Client: What surface does this minibinder cover?

Consultant: It lies across strands, loops and part of a helix of a DUF659 domain-containing protein from Agaricomycetes, where hydrophobic and charged side chains mix. The structures and all changes in binding come from computation, not measurement.

Client: Here is the target: MPGSKQLSGRILNEEAEKVIEGMKPKVNNRFVTGQCDGWKNIVKSSIITSTINVEHIPYLLNTCNISDKPKMAKNLLEIVLGEIKYATEVLKVKIVAWCTDVGGDSAKMRWLLVQKFPHLIVVDCWAHQVNLISKY

And the starting binder, our first baseline: DLSSLSLSATFDGRDTVTVEILRRGRVLARERFRLPRSRFSGRAAYLRVDDRTFDLAVQRLGDVVTVAVINPERAFIVRFDGDTVTVTEQ

Computed backbone of the complex, before any changes:
């Protein structure tokens, strides 16, 4: 029997199920952007956090530890594909763009992502300053 | 309600994409992205008008520039490919 572990890559429990059920009505059938960000926690583990945004309100999808994996483009791509699949199939969102810069070989991974999903807008950098400057 | 709003996306043919949300010809919100010609680059941002937020994403792949303007019910995709401009609503 293929394990549930491989299907989602997520630990399923009562708290996770509550979060998922609370999230679904807020994001279902909506056009969203997604993102994965890489960072290190206080014990220096390499962490990837993924979110989707609806009207720029972030919804957490996953936090996973990748300290035991090389940050090669192939490994990073598999993580991003898993998050996209989960958002699309479980949360039923319509992903328009995906922002990802998780360190390592992310540029190559973003190139592979664009080749795999030609309609997906792949983003590598936040345009973080302009809205505040041009406020009306 | 979106019925009073217009969207404008422009690419200057070199490196700058401008996205504007307008009402009756007046710009209510604007975002600019500088995307130098390269193999690949992309940017994300957002604009607020009234009590609505529009997520923005812009991608440049060589000479092709793609712009998405997203409210949760609809997505507008504008693609600049040389002199050809394609607009798709989802």

What comes of changing binder alanine 45 to serine?

Consultant: The modelled interface improves, and this mutant becomes the baseline. Ala45 only grazes target Ala127, whereas serine hydrogen-bonds to target His128. Its hydroxyl probably adds a polar contact with little extra bulk.

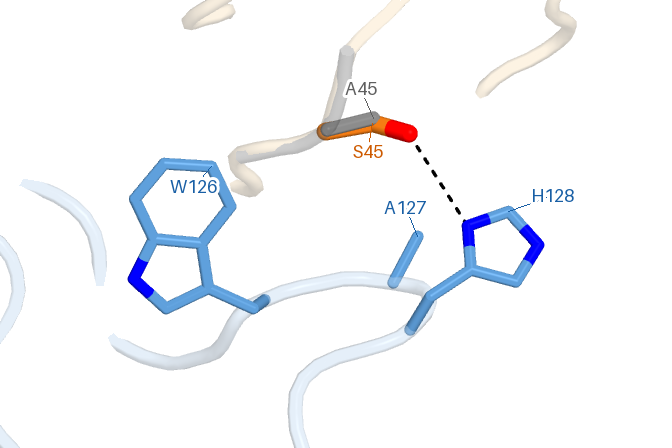
Alanine 45 to serine, with the old side chain gray, the new one orange, and target Trp126, Ala127 and His128 blue. Here and below, any dashes link polar atoms that lie close in one sampled model; the discussion ignores those that don't recur across predictions.

Client: And binder arginine 52 to alanine?

Consultant: The modelled interface deteriorates, so arginine stays. Arg52 lightly touches target Glu55, while alanine has no lasting contact. Even a loosely placed positive charge may help beside that acid.

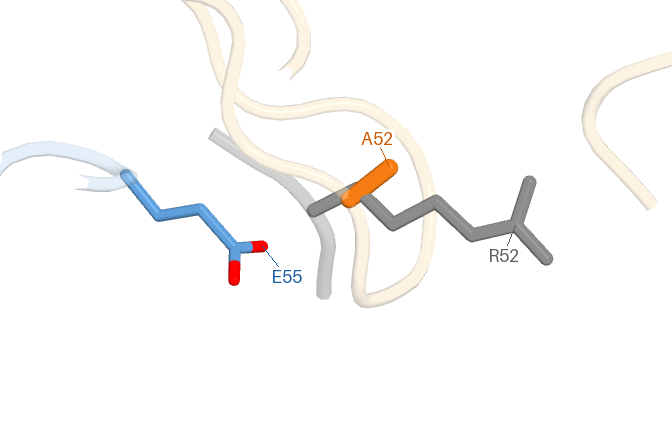
Arginine 52 to alanine, beside target Glu55.

Client: What about alanine 44 to tryptophan with glutamine 59 to tyrosine?

Consultant: That pair makes the modelled interface deteriorate sharply. In the baseline, binder Ala44 skims target Val123 and Trp126, and binder Gln59 rests on target Ile121. The mutant cannot be placed reliably. Crowding is plausible, but neither mutation can be singled out.

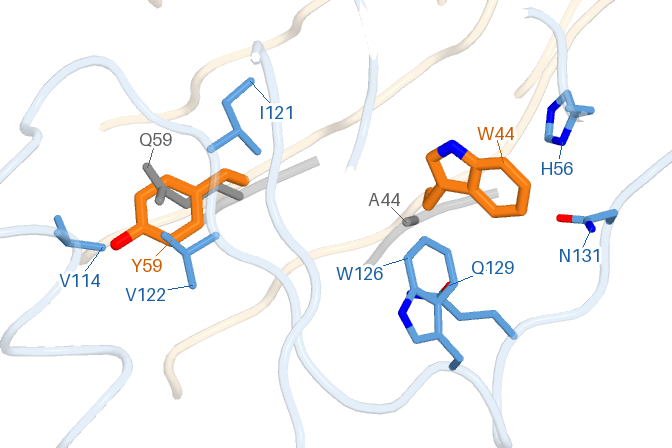
Alanine 44 to tryptophan and glutamine 59 to tyrosine, with target residues including Ile121 and Trp126.

Client: Arginine 43 to glutamate, together with aspartate 55 to glycine?

Consultant: The modelled interface deteriorates greatly. Binder position 43 trades a salt bridge with target Asp124 for a hydrogen bond and packing with target His128. Binder Asp55 hydrogen-bonds to the target backbone at Glu55 and His56, and to the His56 side chain; glycine keeps none of this. Either loss could matter.

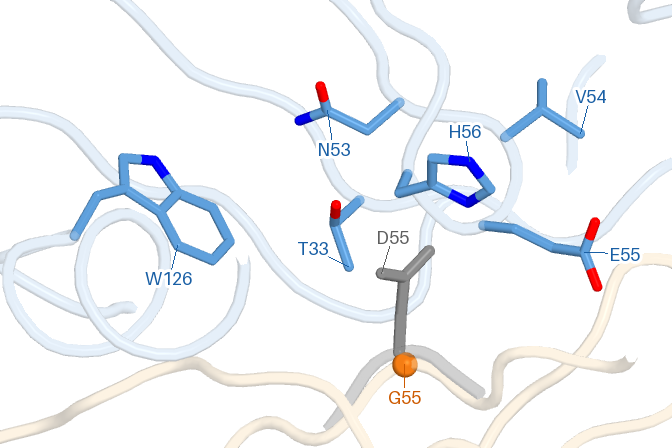
Aspartate 55 to glycine, near target Val54, Glu55 and His56.

Client: How does binder phenylalanine 40 to tryptophan fare?

Consultant: Here the modelled interface deteriorates. Phe40 lies against target Arg110, Val114 and Val122. Tryptophan exchanges Val114 for target Asp124, and binder Ala57 settles onto target Ile121. The larger ring may fit poorly between the target's helix and strand.

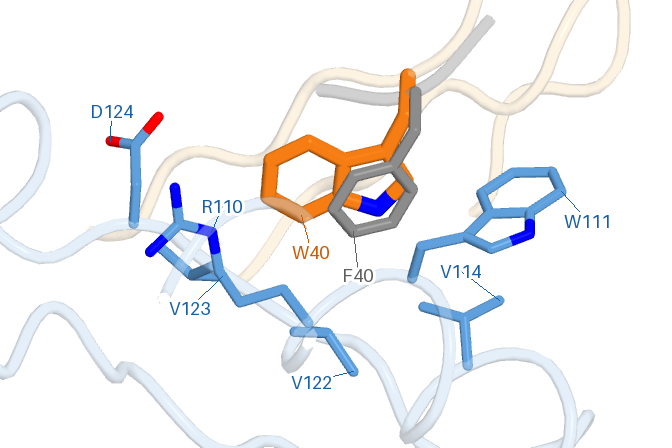
Phenylalanine 40 to tryptophan, among target Arg110, Val114, Val122 and Asp124.

Client: Valine 58 to alanine plus glutamine 90 to arginine?

Consultant: The modelled interface improves, and both mutations join the baseline. Before and after, binder position 58 brushes target Ile121 and Val123, and binder position 90 leans on target Phe31. Target Glu55 gains packing from binder Arg52 but loses its backbone hydrogen bond with binder Asp55. These contacts don't explain the gain or show which mutation supplies it.

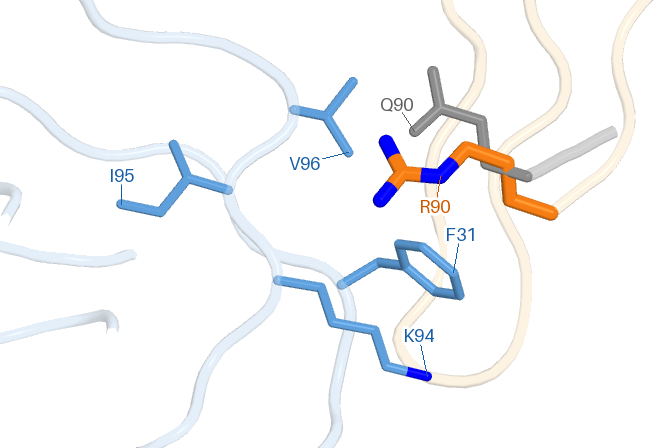
Glutamine 90 to arginine, near target Phe31 and Val96.

Client: Suppose we change binder phenylalanine 40 to tyrosine.

Consultant: A large deterioration of the modelled interface follows. Tyrosine keeps target Val122, swaps target Arg110 for Asp124, and hydrogen-bonds to the target backbone at Val122 and Val123. Meanwhile, binder Arg52 and Thr53 lose their packing against target Glu55 and His56, respectively. Accommodating the longer side chain may cost more than its bonds return.

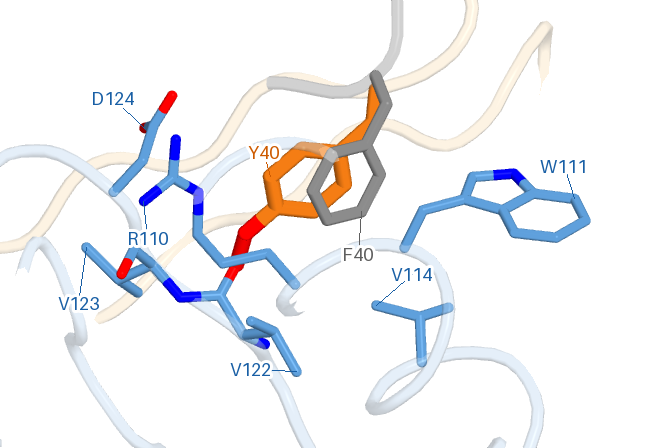
Phenylalanine 40 to tyrosine, with target Arg110, Val122, Val123 and Asp124.

Client: And binder alanine 57 to tryptophan?

Consultant: The modelled interface deteriorates severely. Alanine just reaches target Ala97, Ile121 and Val123; tryptophan presses against these and target Thr33 and Cys99. But the binder shifts, losing its Arg43 salt bridge and the bond from its Asp55 to the target His56 backbone. The ring seems to wedge the binder out of position.

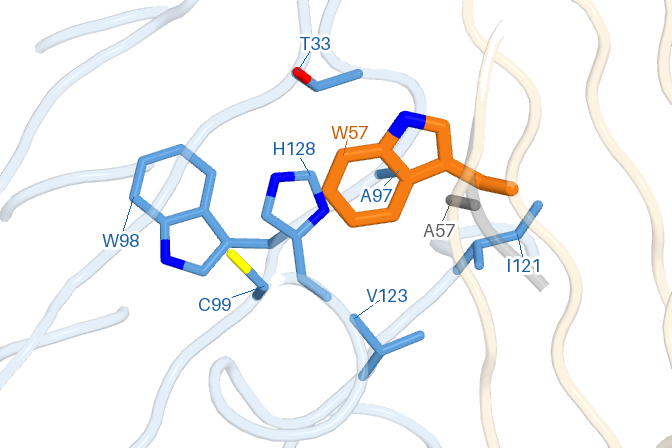
Alanine 57 to tryptophan, facing target Thr33, Ala97, Cys99, Ile121 and Val123.

Client: What does binder glutamate 73 to tyrosine do?

Consultant: The modelled interface holds about level, so the baseline stands. This loop residue goes from grazing target Phe31 to resting on target Arg30. Binder Arg52 loses its salt bridge and packing with target Glu55, and binder Thr53 leaves target His56, so gains and losses may cancel.

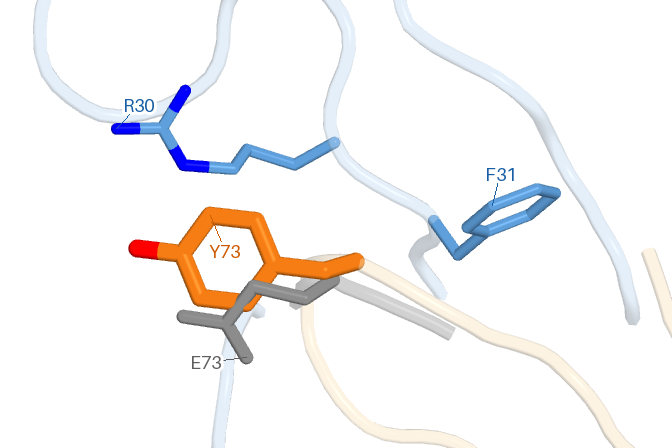
Glutamate 73 to tyrosine, beside target Arg30 and Phe31.

Client: Binder arginine 52 to histidine?

Consultant: With histidine, the modelled interface deteriorates. The packing and salt bridge with target Glu55 disappear, and binder Asp55 loses its bond to the target His56 side chain, though binder Glu73 pairs with target Arg30. Like alanine, histidine probably lacks the reach and charge that suit this spot.

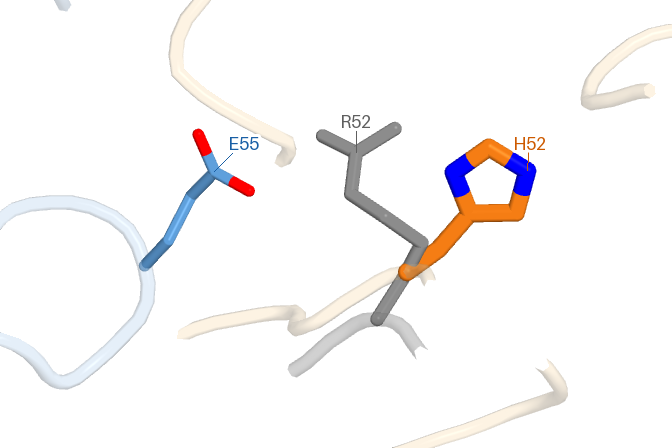
Arginine 52 to histidine, next to target Glu55.

Client: Isoleucine 70 to serine, combined with arginine 74 to tyrosine?

Consultant: The modelled interface deteriorates steeply. Binder Ile70 nestles against target Phe31 and Val96, which serine scarcely reaches, while binder position 74 only skims Phe31 either way. Binder Asp55 also loses its bond to the target His56 backbone. Lost hydrophobic packing is a likely cause, though neither mutation is tested alone.

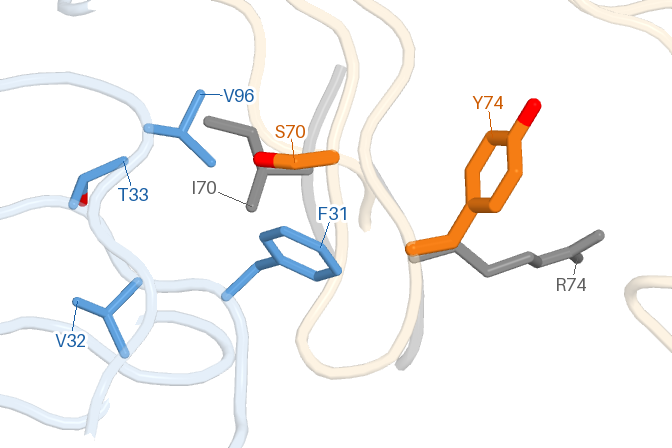
Isoleucine 70 to serine and arginine 74 to tyrosine, near target Phe31 and Val96.

Client: How about binder threonine 66 to tryptophan?

Consultant: This mutant's modelled interface deteriorates greatly. Both side chains sit on target Ile121, but with tryptophan the binder moves and its Arg52 no longer lies against target Glu55. The added bulk finds no new partner and presumably displaces the binder.

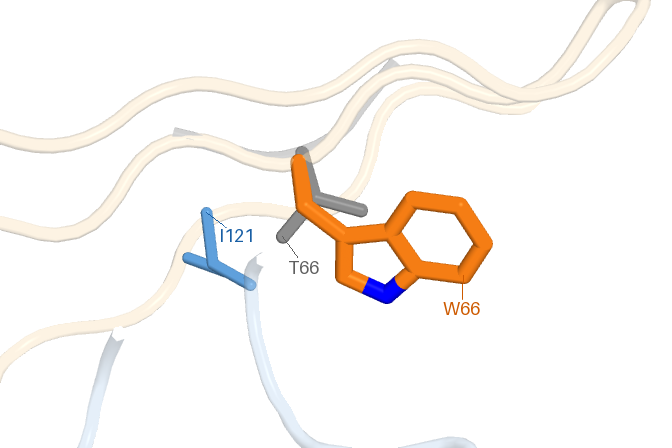
Threonine 66 to tryptophan, beside target Ile121.

Client: And binder arginine 43 to valine?

Consultant: The modelled interface is essentially unchanged, and arginine stays. Valine gives up the salt bridge with target Asp124 and contacts target Ala127 instead, so that bridge looks replaceable. This casts suspicion on the loss of binder Asp55 in the earlier double mutant, although glutamate near Asp124 could be harmful too.

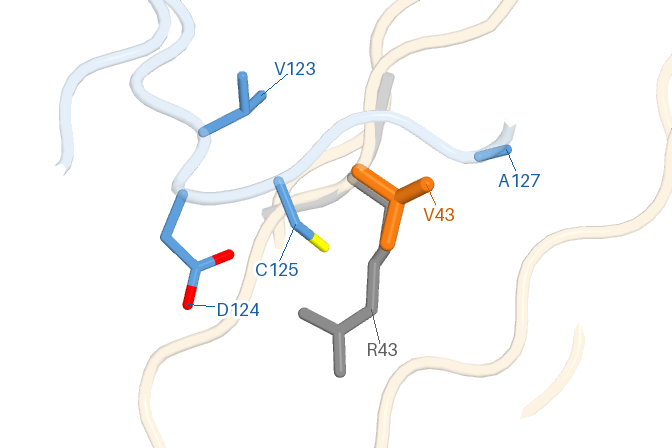
Arginine 43 to valine, with target Asp124 and Ala127.

Client: What happens with binder alanine 57 to leucine?

Consultant: The modelled interface deteriorates. Leucine turns a light touch on target Ala97 into firm contact, but binder Asp55 abandons target His56 and bonds to target Thr33. As with tryptophan, bulk here appears to disturb that aspartate on the same strand.

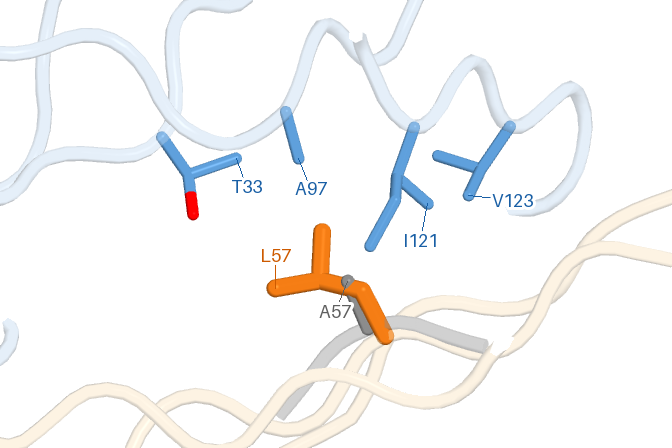
Alanine 57 to leucine, facing target Thr33, Ala97, Ile121 and Val123.

Client: Binder valine 67 to glycine?

Consultant: The modelled interface deteriorates drastically. Val67 hardly meets target Ile121, yet the mutant has no dependable bound arrangement. Direct contacts don't explain this; flexible glycine may destabilize a strand that valine supports.

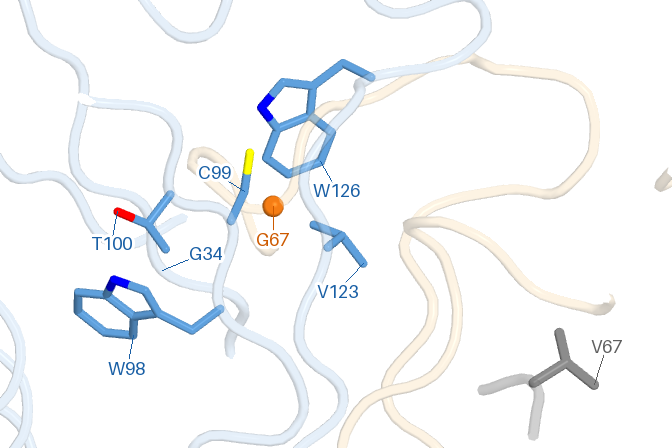
Valine 67 to glycine, laid onto the baseline's pose, with target Trp98, Cys99, Val123 and Trp126.

Client: And binder phenylalanine 40 to histidine?

Consultant: The modelled interface improves, making this the baseline. Histidine leaves target Arg110, lies against target Val114 and Val122, and hydrogen-bonds to the Val122 backbone. Binder Gln59 now bonds to that backbone too, and binder Ala44 settles against target Val123. Since tyrosine also bonds there, histidine's advantage is probably doing so with a compact ring.

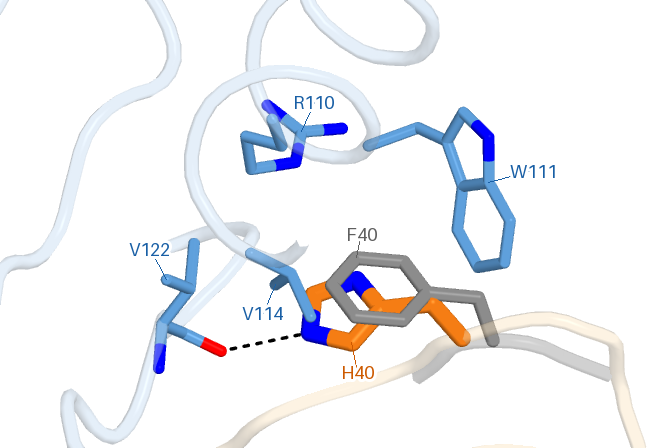
Phenylalanine 40 to histidine, among target Arg110, Trp111, Val114 and Val122.

Client: Which design comes out best overall?

Consultant: That mutant, carrying His40, Ser45, Ala58 and Arg90. Its modelled interface improves greatly on the starting one and is predicted with confidence.

Its sequence is: DLSSLSLSATFDGRDTVTVEILRRGRVLARERFRLPRSRHSGRASYLRVDDRTFDLAAQRLGDVVTVAVINPERAFIVRFDGDTVTVTER

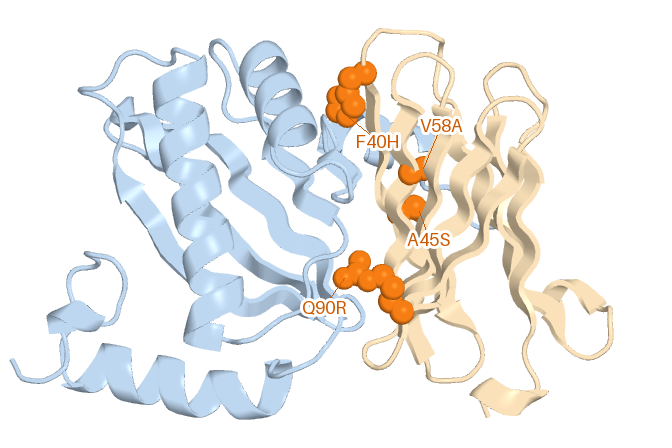
The final complex, with the target pale blue, the binder pale orange and side chains that differ from the start as orange spheres.

Client: So what does this target want from a binder?

Consultant: The predictions favor a compact, hydrogen-bonding ring at binder position 40, against target Val114 and Val122, and a small hydroxyl at binder position 45. At the target's Glu55 and His56 loop, they favor the binder's long, positive Arg52 and probably its hydrogen-bonding Asp55. Hydrophobic binder Ile70 appears to suit target Phe31 and Val96, while binder Ala57, Gln59 and Thr66 cover target Ile121. Binder Ala58 and Arg90 are supported only as a pair, and positions 43 and 73 tolerate some change.

In the binder, the predictions disfavor rings larger than phenylalanine at 40, bulk at 57 or 66, large aromatics at 44 and 59 together, and glycine at 67. Extra local contact seems worth little when it unsettles the rest of the interface.